Side-chain swaps in a minibinder against bacterial glutaredoxin

The target is a bacterial glutaredoxin with the sequence: MRDILIYTKIPCPYCTKAKALFNKKSVPFREIDVTNDPDAHREMVERSSRKTVPQIFIDGKSIGGCDDLYALYESGELEL

The starting minibinder, 83 residues long, has the sequence: QEREYRRRLRRFIRRLFRDIDEVDEELDEELGGDFFADDDGDDQPTEETQEEMERLFEEHPEAAELFMRISRRLEEFLRRRRR

Modelled complex:
Amino acid sequence: MRDILIYTKIPCPYCTKAKALFNKKSVPFREIDVTNDPDAHREMVERSSRKTVPQIFIDGKSIGGCDDLYALYESGELEL
Amino acid sequence: QEREYRRRLRRFIRRLFRDIDEVDEELDEELGGDFFADDDGDDQPTEETQEEMERLFEEHPEAAELFMRISRRLEEFLRRRRR
Repeated sequence: MRDILIYTKIPCPYCTKAKALFNKKSVPFREIDVTNDPDAHREMVERSSRKTVPQIFIDGKSIGGCDDLYALYESGELEL
Repeated sequence: QEREYRRRLRRFIRRLFRDIDEVDEELDEELGGDFFADDDGDDQPTEETQEEMERLFEEHPEAAELFMRISRRLEEFLRRRRR
């Protein structure tokens, strides 16, 4: 069972698109909303080396943002 | 002018969620079912779409709230369809 964590903001169209993939595949995930949480946003930046949302972690490993998620899924590298 | 963001928001959400057959129904329910059929034919989703959406949310904070309501309902719908 995969441990999926996504950092998001409100509103964030690409965050919603990333979650739509997990929901469509019935994959549970956890969400950290950084909109009004500067400490959570800093944590995201430290873990991903990126300042933008979404940032997605699977089993503790940073895989990137929405485009990276869909690329891995479409290539078959990421099995959901 | 008072509701101009509804049409723009509908287009953005349709482009983001074109994999979901019931998007039009959820949009009609949240946006009131008042729609104009525009035949553009050349809609290409781009990364610029997100920037345009962010500007819309700055100009119309109500659009941001509505987007989040629609997104939550779509998320719930996708969760149920897994059955």

All structures and outcomes described here are computed predictions, and none has been measured in an experiment.

The first design carries L78A. Binder L78 lies in helix 4 and rests against A20 and N23 on a target helix. The swap is predicted to weaken binding relative to the starting design. The variant cannot be placed on the target with confidence, so its contacts are unknown, but the lone methyl group of alanine may cover too little of this patch.

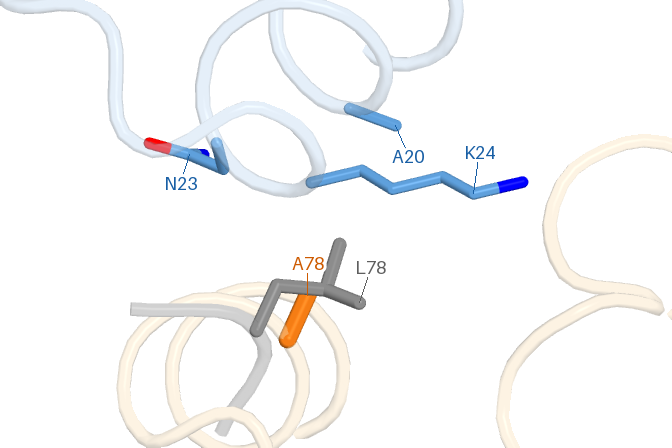
Close-up of L78A near target A20, N23 and K24, with the old side chain in gray, the new one in orange and target residues in blue. Throughout, dashed lines are the polar contacts of just the one model drawn; only those that persist from model to model count as bonds in the text.

L78I replaces the same leucine, beside target A20 and N23, with its isomer. This design scores below the starting design and has no reliable bound arrangement. Size and hydrophobicity are conserved, which points to shape: isoleucine branches next to the backbone and may sit less comfortably in this helix.

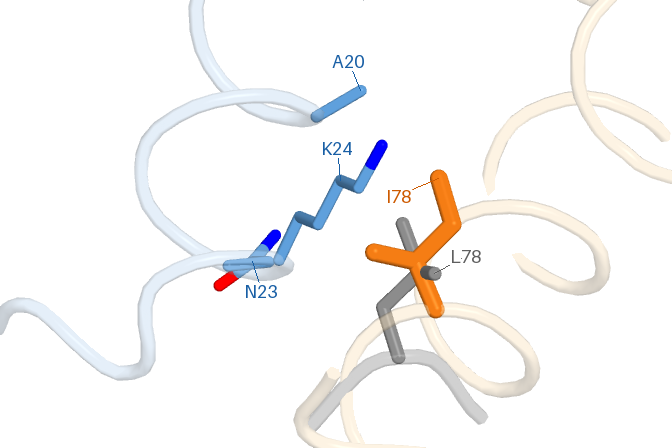
The L78I swap, shown with target A20, N23 and K24.

Near the end of helix 4, R82I puts a branched hydrocarbon in place of an arginine that lies against the target loop residue S26. Predicted binding is reduced, and the position of the binder becomes uncertain. A side chain with no polar group may be a poor partner for the hydroxyl and backbone groups of this loop.

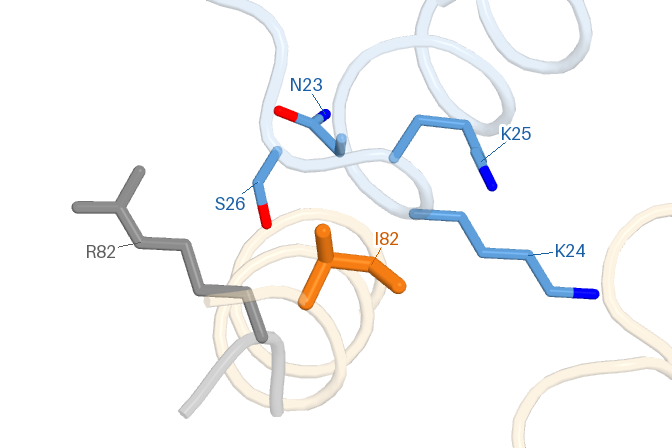
R82I overlaid on the earlier design's pose, with target N23, K24, K25 and S26.

R82S exchanges that arginine, the neighbor of target S26, for a small polar residue. Predicted binding is essentially unchanged, and the starting design is retained. The serine only grazes target S26, suggesting that neither the length nor the charge of arginine contributes much here.

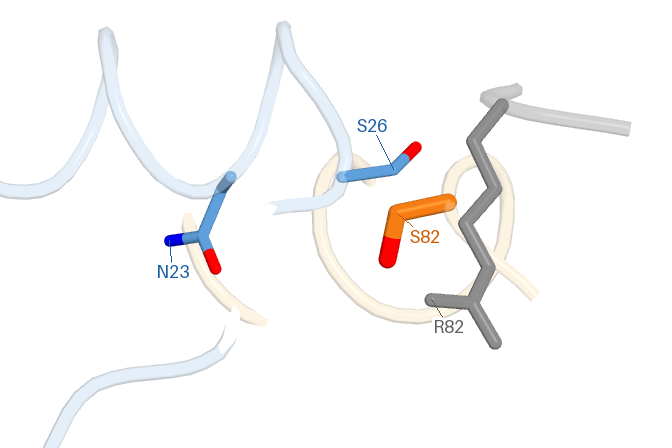
The R82S swap beside target N23 and S26.

L78N introduces an amide where the helix 4 leucine meets target A20 and N23. The predicted effect is negative, and no dependable complex emerges. Asparagine could in principle hydrogen bond with target N23, but it offers less nonpolar surface than leucine and favors helices less, and either property could account for the loss.

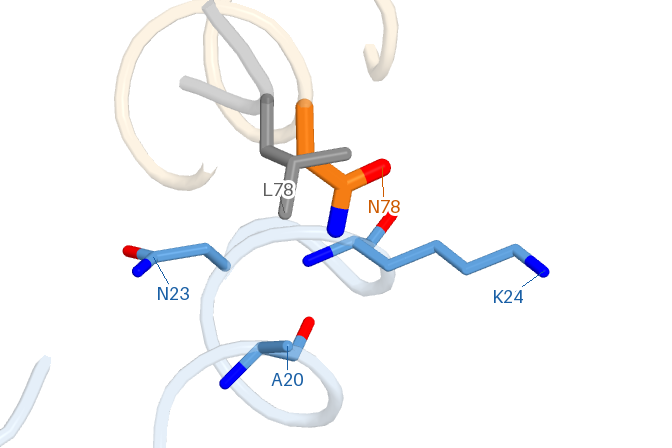
L78N superimposed on the earlier design's pose, with target A20, N23 and K24.

L78W places a large indole ring at the same site facing target A20 and N23. The design scores about level with the starting design, and the swap is not kept. Tryptophan maintains the contact with target A20 but not the one with N23. The site can evidently accommodate this larger side chain, although the added bulk brings no predicted advantage.

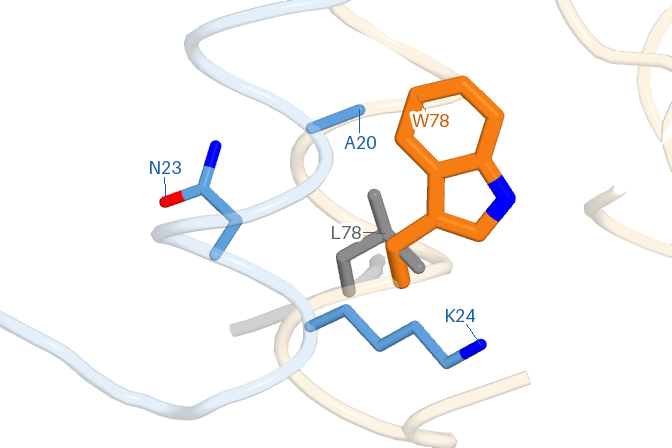
The L78W swap, shown with target A20, N23 and K24.

In helix 1, F17Q substitutes a polar amide for a phenylalanine that presses against target T16 and A20. The result is a large predicted gain, and this becomes the best design so far. Binder Q17 makes no persistent contact with the target. Instead the binder shifts: its F12 meets target Y14, its D19 meets target K17, and its L16 trades target P13 for T16. The bulky ring may have held helix 1 in a less favorable position, so that the benefit comes through its neighbors. F17Q is carried forward.

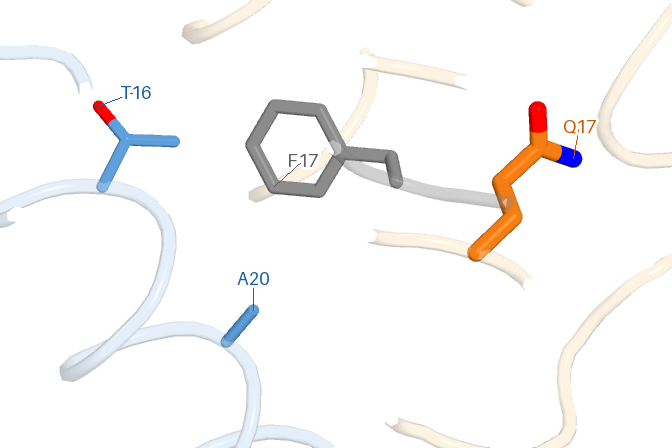
The F17Q swap beside target T16 and A20.

On this background, R82H changes the helix 4 arginine, which now only brushes target S26. The swap is predicted to strengthen binding, and it joins F17Q in the best design so far. The histidine lies against target K24 and hydrogen bonds to that residue's backbone, while its own backbone forms a hydrogen bond with target S26. A compact, polar ring seems to suit this spot, where the target helix gives way to a loop, because it offers both a flat surface and a hydrogen-bonding group.

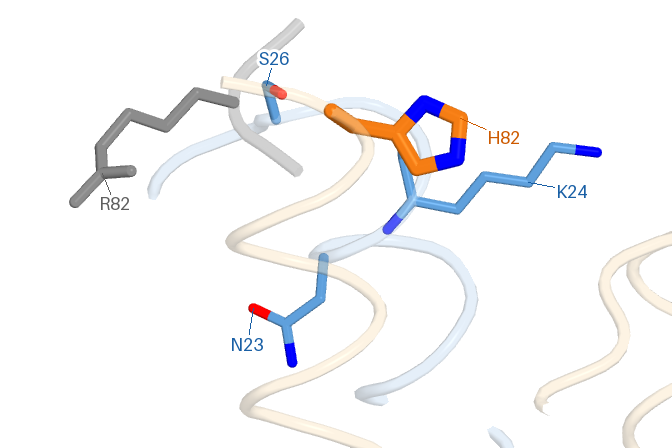
The R82H swap with target N23, K24 and S26.

H60D adds a negative charge in a binder loop, at a histidine that has no lasting contact with the target. Predicted binding is sharply reduced. The aspartate does not engage the target either, yet the binder moves. Its E75 gains a salt bridge to target K19, its D19 no longer rests on target K17, and its E47 loses both a hydrogen bond and close contact with target Y14. Local contacts do not explain the movement, though an altered loop conformation or charge balance is possible.

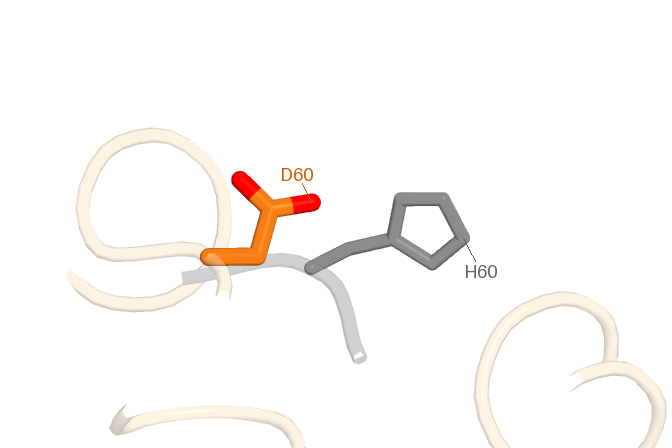
The H60D swap, with no target residue near enough to be drawn.

F57I alters a helix 3 phenylalanine that covers target P11 and P13. This design scores far below the best design so far. Isoleucine reaches only target P11, and the binder settles differently. Binder F12 leaves target P13 and Y14, binder L16 moves onto them from target T16, and binder D19 hydrogen bonds to target Y14. Aromatic rings stack well against prolines, so a ring spanning both probably helps to set the position of the whole interface.

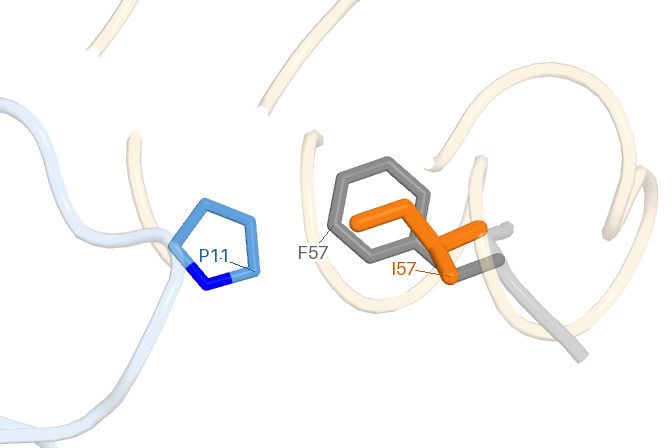
F57I near target P11, with the old binder laid onto the new pose.

D19N removes the charge from a helix 1 aspartate that lies against target K17 and forms a salt bridge with it. A large predicted loss follows, leaving no trustworthy model of the complex. Because asparagine is nearly the same size and shape as aspartate, the missing attraction to the lysine is the likeliest cause.

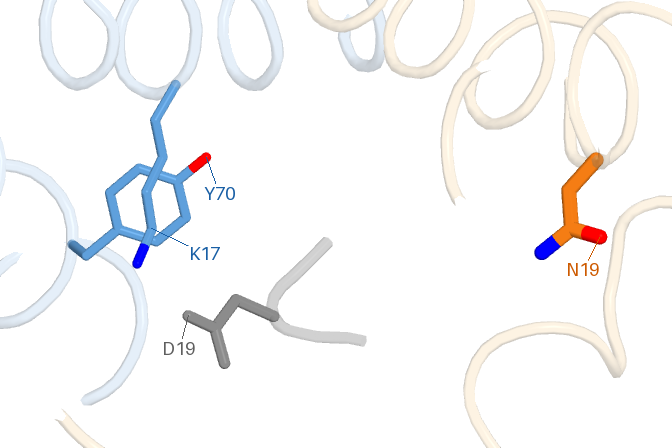
D19N overlaid on the earlier design's pose, with target K17 and Y70.

Also in helix 1, F12L replaces the ring that contacts target P13 and Y14 with an aliphatic side chain. The swap is predicted to weaken binding greatly, and the binder's placement is unresolved. Hydrophobicity alone appears insufficient here, perhaps because leucine lacks the reach and flat face that phenylalanine presents to proline and tyrosine.

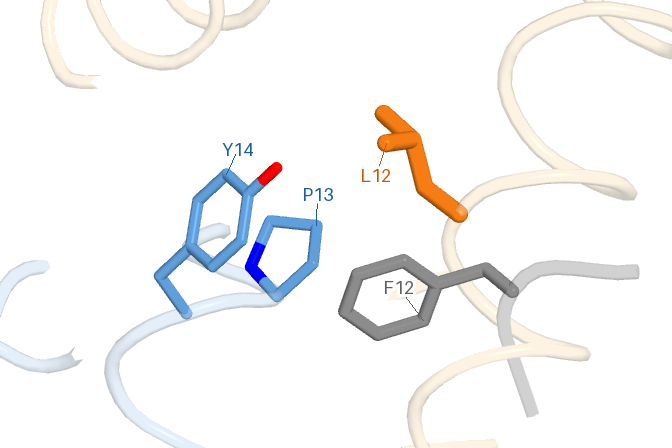
The F12L swap beside target P13 and Y14.

E75Q neutralizes a helix 4 glutamate that, in the best design so far, makes only glancing contact with target N23. The predicted effect is neutral, and the swap is not adopted. Glutamine hydrogen bonds to target N23 and to the backbone of target T16 and A20, and it leans on target K19. Elsewhere, binder Q50 gains a hydrogen bond to the backbone of target Y14, and binder L78 reaches target K24. However, binder E47 loses its hydrogen bond to target Y14, and binder F67 and M68 leave target P11. These gains and losses plausibly cancel.

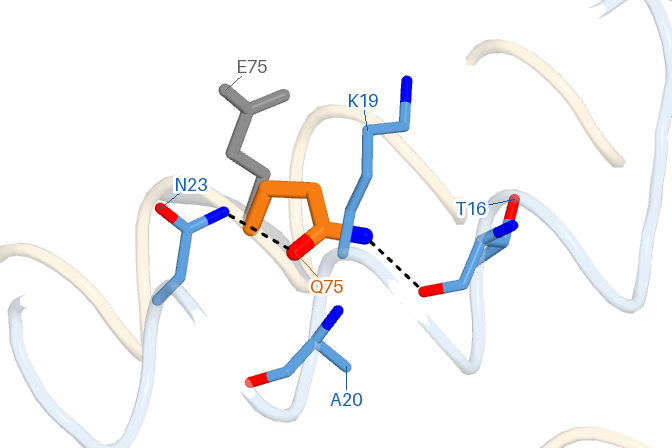
The E75Q swap with target T16, K19, A20 and N23.

L16I moves the branch point of a helix 1 leucine that sits against target T16 and K17. Predicted binding stays about the same, so leucine remains. Isoleucine keeps only the contact with target K17, while binder E47 loses its hydrogen bond to target Y14 and binder F67 parts from target P11. The interface seems able to absorb these particular losses.

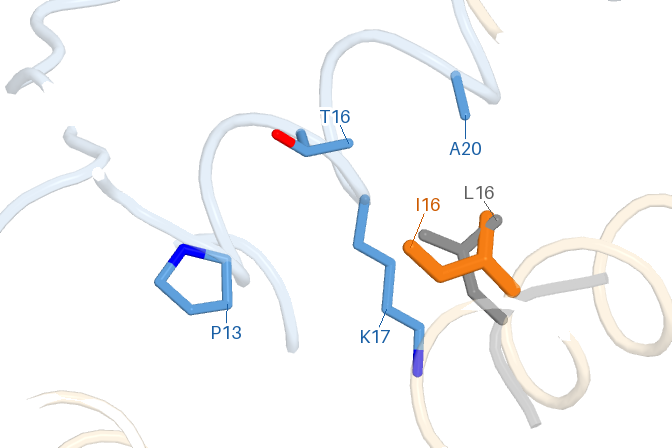
The L16I swap with target P13, T16, K17 and A20.

I20V shortens a helix 1 isoleucine whose side chain touches target Y70 and whose backbone hydrogen bonds to target K24. The predicted effect is strongly negative, with no convincing bound position. Valine has the same backbone groups and similar branching, so the extra carbon of isoleucine may be needed to reach the tyrosine or to support the binder's own fold.

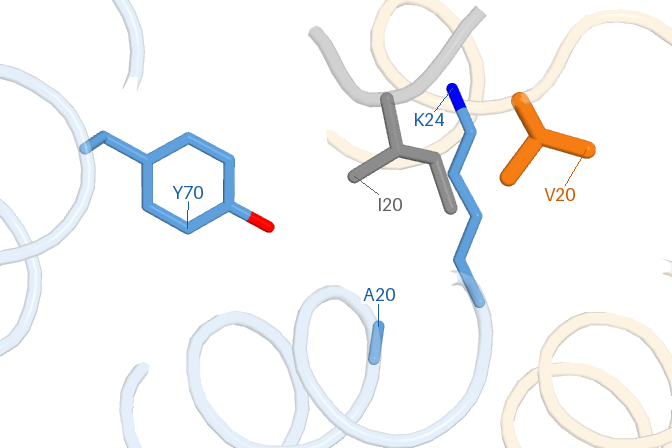
I20V superimposed on the earlier design's pose, with target A20, K24 and Y70.

L78F puts a phenyl ring in place of the helix 4 leucine, which still contacts target A20 and N23. The design scores far below the best design so far, and its contacts cannot be assigned reliably. Bulk alone is an unlikely explanation, since tryptophan is tolerated here, albeit in the starting design. The exact shape of the side chain may matter, or the shifted interface may be less accommodating.

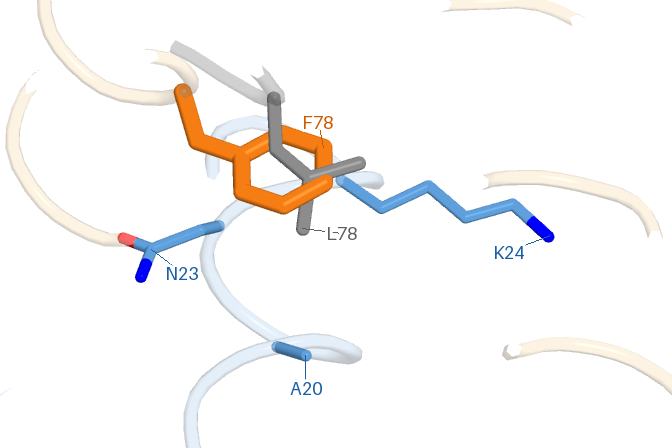
The L78F swap, shown with target A20, N23 and K24.

F57M exchanges the helix 3 ring over target P11 and P13 for a flexible, sulfur-containing chain. Predicted binding is greatly reduced, and no well-defined complex results. Together with F57I, this suggests that the two prolines favor a rigid aromatic face over other hydrophobic side chains.

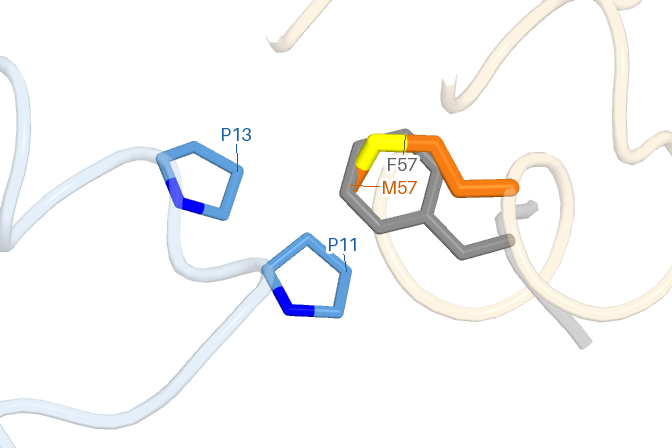
F57M overlaid on the earlier design's pose, with target P11 and P13.

The best design overall is F17Q+R82H, which scores far above the starting design and has a confidently predicted interface. Its sequence is: QEREYRRRLRRFIRRLQRDIDEVDEELDEELGGDFFADDDGDDQPTEETQEEMERLFEEHPEAAELFMRISRRLEEFLRRRHR

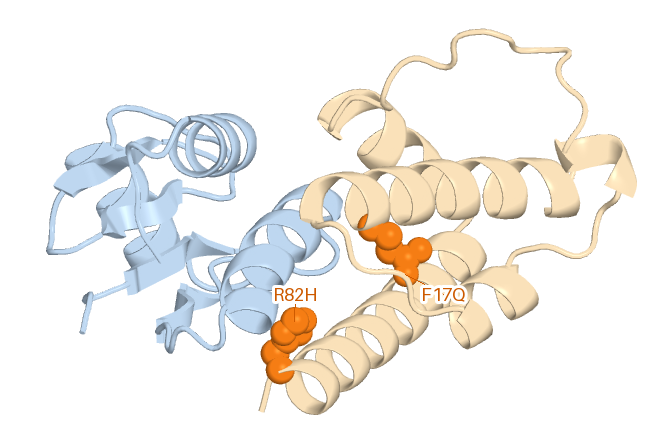
The whole final complex, with the target in pale blue, the binder in pale orange and the side chains changed by F17Q+R82H as orange spheres.

Taken together, the predictions favor a binder that covers the target stretch from I10 to Y14 with aromatic and other nonpolar side chains. Binder F12 lies on target P13 and Y14 and binder F57 on target P11 and P13, and both positions appear to need their rings. Binder M53, F67 and M68 complete this cover, while binder E47, E48, Q50 and S71 supply hydrogen bonds around target Y14, V53 and T16, although no swap tests these positions.

Along helix 1, the predictions favor a negative charge at binder position 19 to pair with target K17, and the full length of isoleucine at position 20 against target Y70. Binder position 16 accepts leucine or isoleucine, and position 17 does better with a glutamine that stays off the target than with a phenylalanine that touches it. In helix 4, no tested replacement improves on leucine at position 78 against target A20 and N23, and histidine is preferred at position 82, where it can bond to the backbone of target K24.

The changes to avoid, according to the predictions, are replacing the rings at binder positions 12 and 57 with nonaromatic chains, neutralizing position 19, shortening position 20, and introducing aspartate at 60, isoleucine at 82, or alanine, isoleucine, asparagine or phenylalanine at 78. Extra hydrogen bonds, as at binder position 75, need not improve predicted binding when contacts elsewhere are lost, so each swap is best judged by its effect on the whole interface.